User: How does a nanobody grip a surface where greasy side chains sit among charged ones, beside a strand whose backbone offers hydrogen bonds? My target is an Smr domain-containing protein from Burkholderiales.

Target: MLQALSDEIDVESLLDTDETLSFRRDTISLEVVRKLRRGHWSLQAQLDLHGLRRDGAREALGHFISDSARLGLRCVRVIHGKGHGSPGREPVLKGRVRRWLVQKQEVLAFVQARASDGGTGALIVLLNSP

Starting nanobody: QVQLQESGGGLVQAGGSLRLSCAASGRTFENYVMAWFRQTPGKEREFVAAIIGSAGGTLYADSVKGRLTISRGNAKNTVSLQMNVLKPDDTAVYYCAAERVNSGLDFAYWGQGTQVTVSS

Co-folded model of the target and the binder:
Amino acid sequence: MLQALSDEIDVESLLDTDETLSFRRDTISLEVVRKLRRGHWSLQAQLDLHGLRRDGAREALGHFISDSARLGLRCVRVIHGKGHGSPGREPVLKGRVRRWLVQKQEVLAFVQARASDGGTGALIVLLNSP
Amino acid sequence: QVQLQESGGGLVQAGGSLRLSCAASGRTFENYVMAWFRQTPGKEREFVAAIIGSAGGTLYADSVKGRLTISRGNAKNTVSLQMNVLKPDDTAVYYCAAERVNSGLDFAYWGQGTQVTVSS
């Protein structure tokens, strides 16, 4: 069972279940998460979702994760912005990106980026490349 | 077959900017990685940057991060390389390359190259 089930669970409570804003599959040790947070793996690619609308961002993220895994990439950065909403109706992507990532089987873990890699505006994602 | 044509090269002073473009003919590149490489005489081609599939994820060589930006152009099957704060060390022939995402980063398709010369 995924820790962050999407449509049948209160999404806001799922966003708060991770004390360090991280995620790992059951088979991934906490030591792997610590290594990821410290930059053990080189960032091989990045996707910038800043400024995209919700549906476009979801599509882009899904394709990026799939393509990156097929390319054999191990560690990538997803830039979603620091949480300031646009005036009007556009939602903050930060929580949504985490929810979308947990649904992709290729994603083994993710952590918030270090300040040098985007800080609170980005996630560092570890992939299961075939 | 895919044919790639680079444009936008030329002579520029150090600190200046230049925008390279690469147009692919014959097909849509939604499932391709498109990349820029560069080569100075006597050295092997060096990876510069790539853009992945329709989502547009990017990869950069460490030597160019922050100064060079790969992006999709407005025209179909076009990618651009925006080059800012150019240095004499950026002088090289720049090549556009492409390959299917499923084939990894072993690029089969190459353009003829465009010369970039950065003078001090």

Expert: It has to cover the nonpolar groups without leaving polar ones buried and unpaired. All structures and binding changes here are computed predictions, not lab measurements. Numbering is sequential along each chain, with no antibody scheme.

In the binder's CDR2 loop, I52 rests against target D67 and L71, A55 against A60 and F64, and L59 against Q44 and A45, while T58 forms a backbone hydrogen bond with Q46. Binder V33 in CDR1, along with V101 and L105 in CDR3, also meets target L71. This is our initial working design.

User: Does I52->M compromise binding relative to it?

Expert: Yes, predicted binding suffers, so I52 stays. Methionine reaches target F64 but gives up D67 and L71, apparently a poor trade in this loop as it stands.

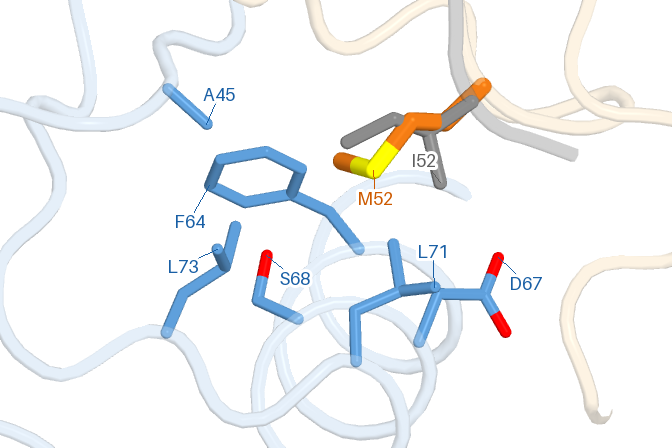
I52->M near target F64, D67 and L71, with the old side chain gray, the new one orange and target residues blue. In every panel, a dashed line is a polar contact in that particular model; a bond that most other predictions lack is treated as absent in the text.

User: Say whether L59->Y hurts or helps.

Expert: It hurts badly in the prediction, and L59 stays. Leucine lies against the target strand at Q44 and A45. A larger ring may not fit there, but the candidate has no reliable pose to confirm that.

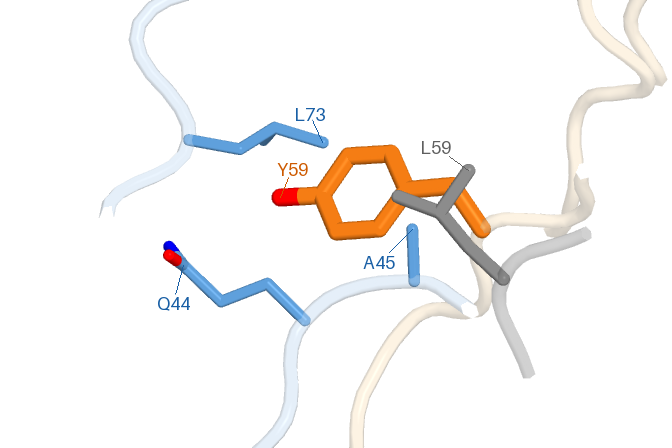
L59->Y beside target Q44, A45 and L73.

User: True or false: S54->P + A55->S would outperform the working design.

Expert: True, by a wide predicted margin, and it becomes the working design. Binder S54 only grazes target H63, whereas proline sits against it. Position 55 goes from target A60 and F64 to H63 and F64, and binder I52 adds F64. Proline may stiffen the loop against the helix, though this candidate cannot separate the two edits.

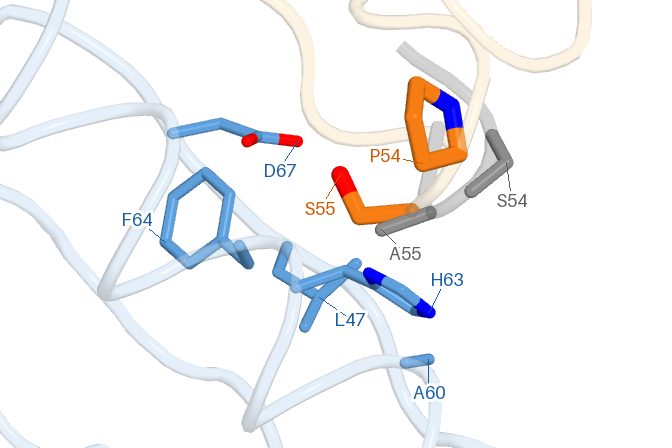
S54->P + A55->S with target A60, H63, F64 and D67.

User: How does I52->M + S55->A stack up?

Expert: Far behind in predicted binding, so neither edit is kept. In the working design, I52 covers target F64, D67 and L71, and S55 meets H63 and F64. The candidate cannot be placed with confidence, and either edit or both could be responsible.

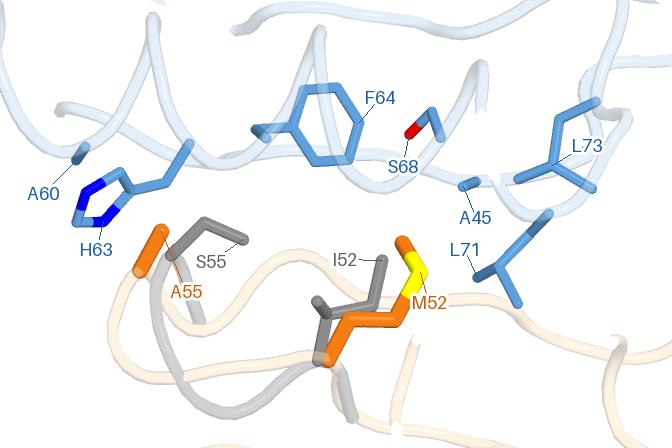
I52->M + S55->A with target H63, F64 and L71.

User: Could V33->A give a tighter hold?

Expert: No, a much looser hold is expected, and V33 stays. Valine only brushes target L71 here, and alanine makes no lasting contact. So small a contact hardly explains the loss; perhaps valine also supports the neighbouring binder loops.

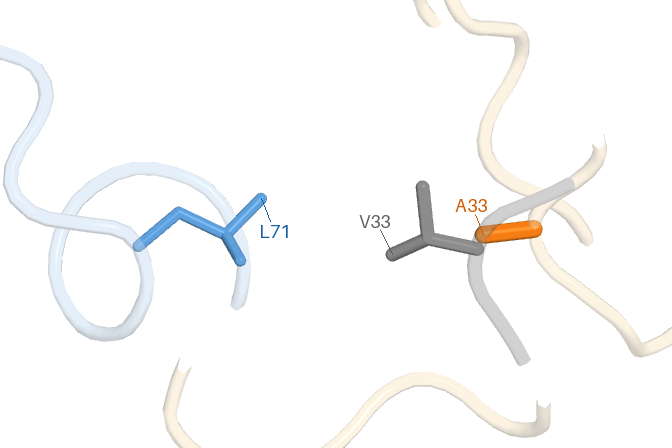
V33->A beside target L71.

User: Any binding benefit from S55->V + N102->D?

Expert: None. The pair is a large predicted liability and is dropped. Binder S55 lies against target H63 and F64, and N102 skims R70, but the candidate has no dependable pose. Branched valine might crowd the helix, or aspartate might be repelled by target D67.

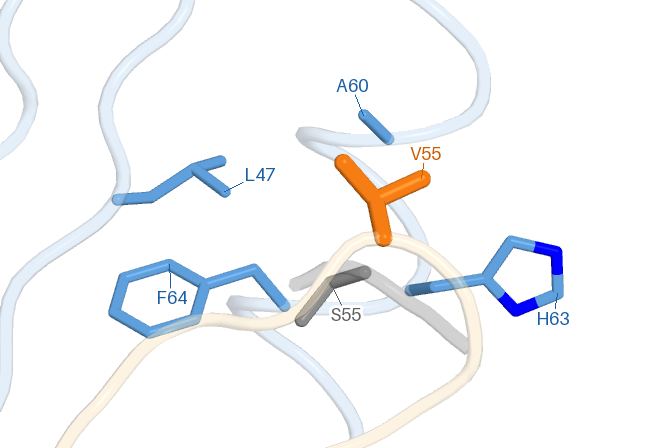
S55->V with target L47, A60, H63 and F64.

User: Does S55->Y + L59->D compromise binding?

Expert: Yes, severely in the prediction, so the working design stands. The new contacts are too uncertain to read. Tyrosine may be too bulky for serine's place by target H63 and F64, while aspartate brings a charge to where leucine meets nonpolar target A45 and L73. Either could be costly.

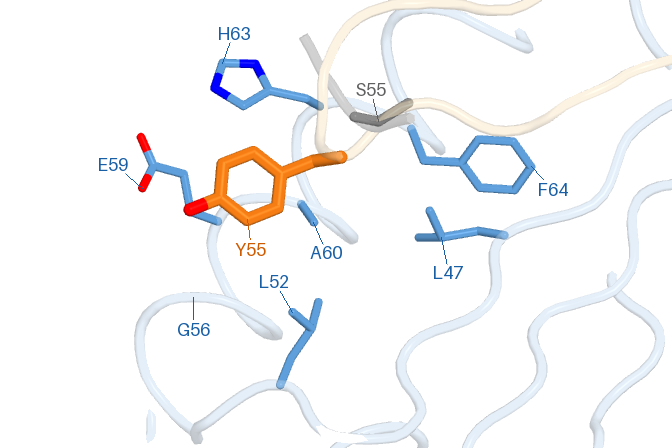
S55->Y, laid onto the earlier design's pose, near target L47, A60, H63 and F64.

User: Say whether I52->M alone hurts or helps the present working design.

Expert: Neither: predicted binding is about level, and I52 stays. This time methionine retains target F64 and L71, exchanging D67 for S68. Keeping L71 may be why it is tolerated now but not in the starting loop.

This candidate also differs from I52->M + S55->A only at binder position 55, so serine is strongly favored over alanine there, at least alongside M52.

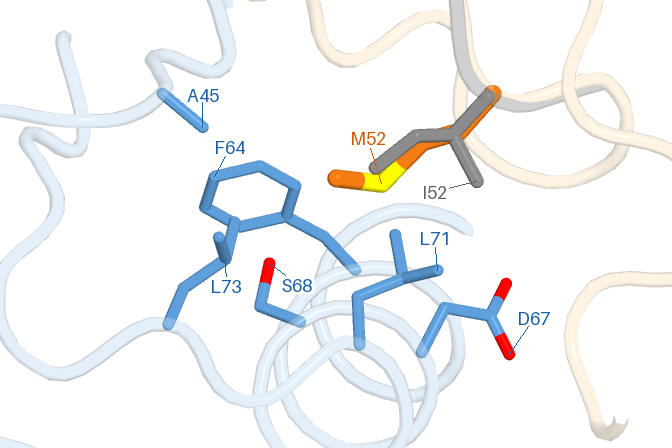
I52->M with target F64, D67, S68 and L71.

User: True or false: G57->S would outperform the working design.

Expert: False, it is predicted to fall far short, and G57 stays. Glycine lightly touches target Q46, L47 and F64, while the serine candidate finds no trustworthy placement. There may be no room for a side chain, or the loop may need glycine's backbone freedom.

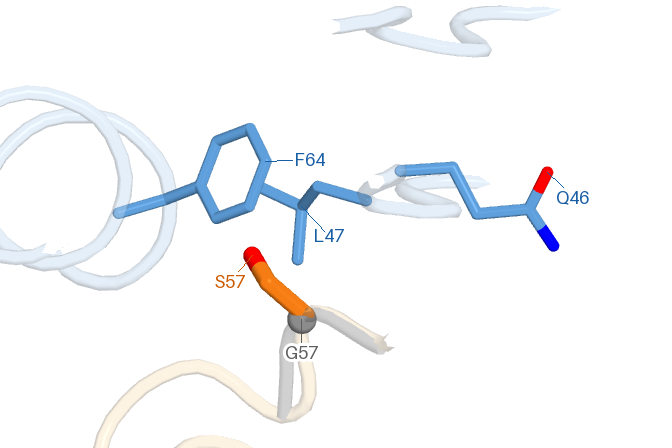
G57->S, laid onto the earlier design's pose, with target Q46, L47 and F64.

User: How does V33->T + G57->I compare?

Expert: Far behind in computed binding, so both are discarded. Threonine puts a hydroxyl near target L71, and isoleucine adds bulk where glycine approaches Q46, L47 and F64. The resulting pose is unresolved. That fits a need for glycine at binder position 57, although threonine may share the blame.

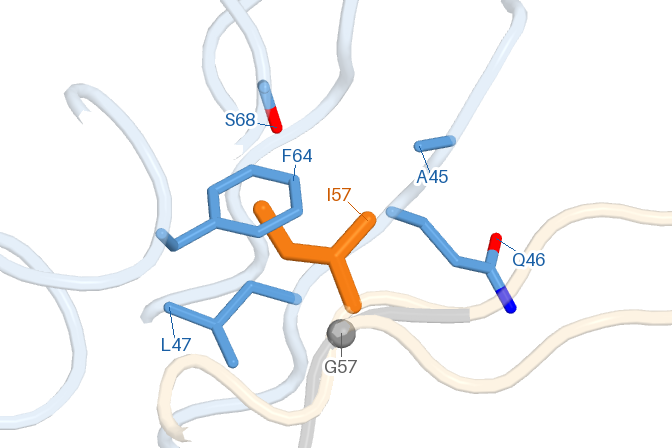
G57->I, laid onto the earlier design's pose, with target Q46, L47, F64 and S68.

User: Could N102->R tighten the hold?

Expert: Yes, a tighter hold is predicted, making this the working design. Asparagine skims target R70, and arginine only skims R70 and L71. Nearby, however, binder V101 settles against L71 and binder S103 gains a backbone hydrogen bond with R70, although I52 loses target F64. The benefit seems to come from how CDR3 sits more than from arginine's own contacts.

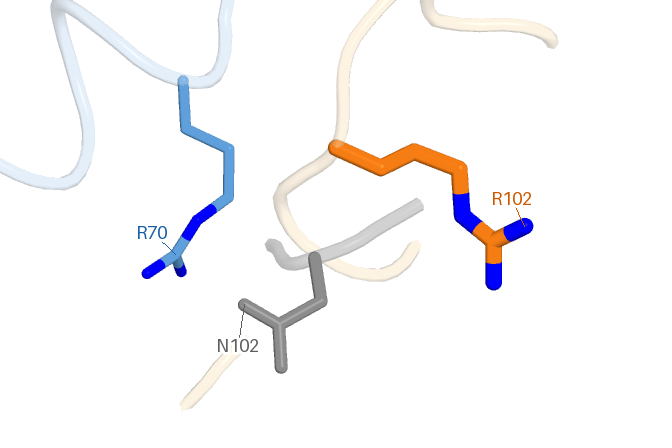
N102->R beside target R70.

User: Any benefit from T58->L?

Expert: None, it carries a heavy predicted cost, and T58 stays. Both residues make the backbone hydrogen bond with target Q46, yet the bond between binder S103 and target R70 disappears. The local contacts don't explain this. Threonine's preference for extended backbone may help align the binder.

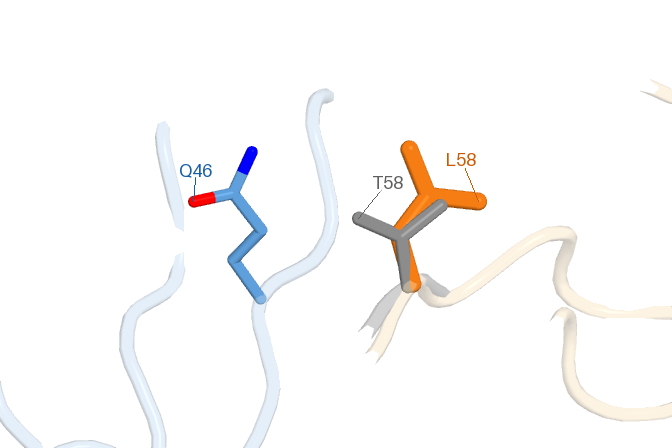
T58->L beside target Q46.

User: Does R102->F + S103->K compromise binding?

Expert: Yes, modelled binding drops sharply, and neither is kept. Phenylalanine just grazes target R70, without arginine's light touch on L71. Lysine has no steady contact, so serine's backbone bond to R70 is gone. The pose shifts too, and binder S55 leaves target A60. The pair probably disturbs the seating of CDR3, but their effects cannot be separated.

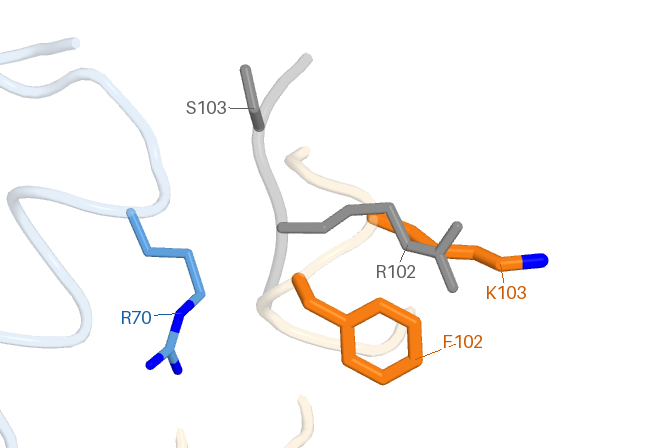
R102->F + S103->K beside target R70.

User: Say whether G53->S hurts or helps.

Expert: It helps predicted binding and joins the working design. Serine, like glycine, makes only glancing contact with target D67. But binder N31 now rests against D67 and hydrogen-bonds to it, and I52 regains target F64. Serine plausibly works by positioning its neighbours.

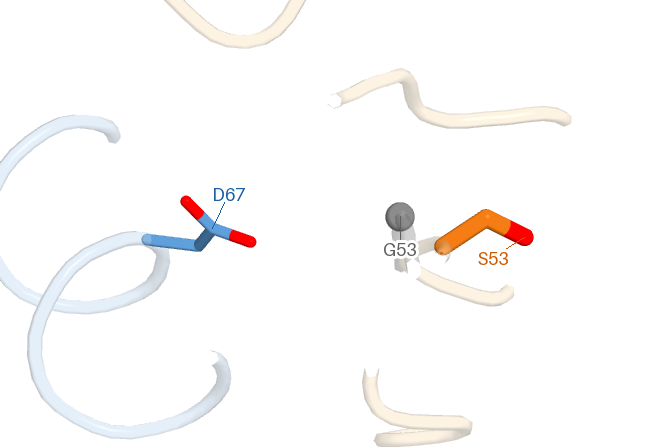
G53->S beside target D67.

User: True or false: N31->L would outperform the working design.

Expert: False, it is expected to do much worse, so N31 stays. Leucine cannot replace the amide's hydrogen bond to target D67 and makes no stable contact. Binder R102 gains a salt bridge with D67 but also comes near the like charge of target R70. Binder V33, I52 and L59 lose target L71, F64 and Q44, respectively, suggesting that asparagine helps anchor the wider interface.

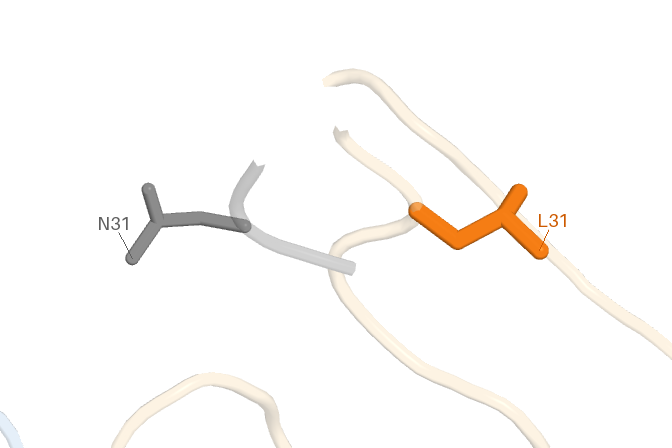
N31->L, with the old binder laid onto the new pose.

User: Which design comes out best overall?

Expert: The one carrying G53->S + S54->P + A55->S + N102->R. Its predicted binding is far better than the starting nanobody's, and its interface is confidently modelled.

Final nanobody: QVQLQESGGGLVQAGGSLRLSCAASGRTFENYVMAWFRQTPGKEREFVAAIISPSGGTLYADSVKGRLTISRGNAKNTVSLQMNVLKPDDTAVYYCAAERVRSGLDFAYWGQGTQVTVSS

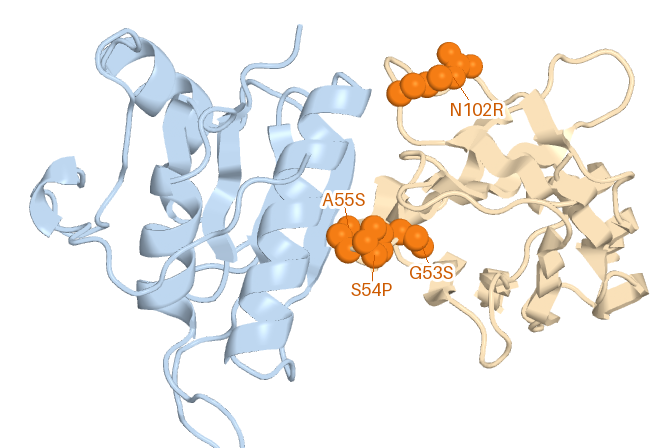
The final complex, with the target pale blue, the binder pale orange and side chains that differ from the start as orange spheres.

User: What does this target want from a binder?

Expert: The predictions favor aliphatic side chains around target L71, supplied by binder V33, I52 and V101, with I52 also covering F64. They favor a hydrogen-bond donor for target D67, supplied by N31 when S53 is present, and the compact P54 and S55 pair against H63.

Along the target strand, they favor G57, T58 with its backbone bond to Q46, and L59 against Q44, A45 and nearby L73. In CDR3 they favor R102 and a backbone close enough to bond with the target helix, through binder G104 and target L71 in the final design.

They disfavor shrinking binder V33, giving G57 a side chain, putting leucine at 31 or 58, and putting tyrosine at 59. Larger residues at 55, aspartate at 59 and replacements for R102 and S103 also look risky, though that evidence comes only from combined edits.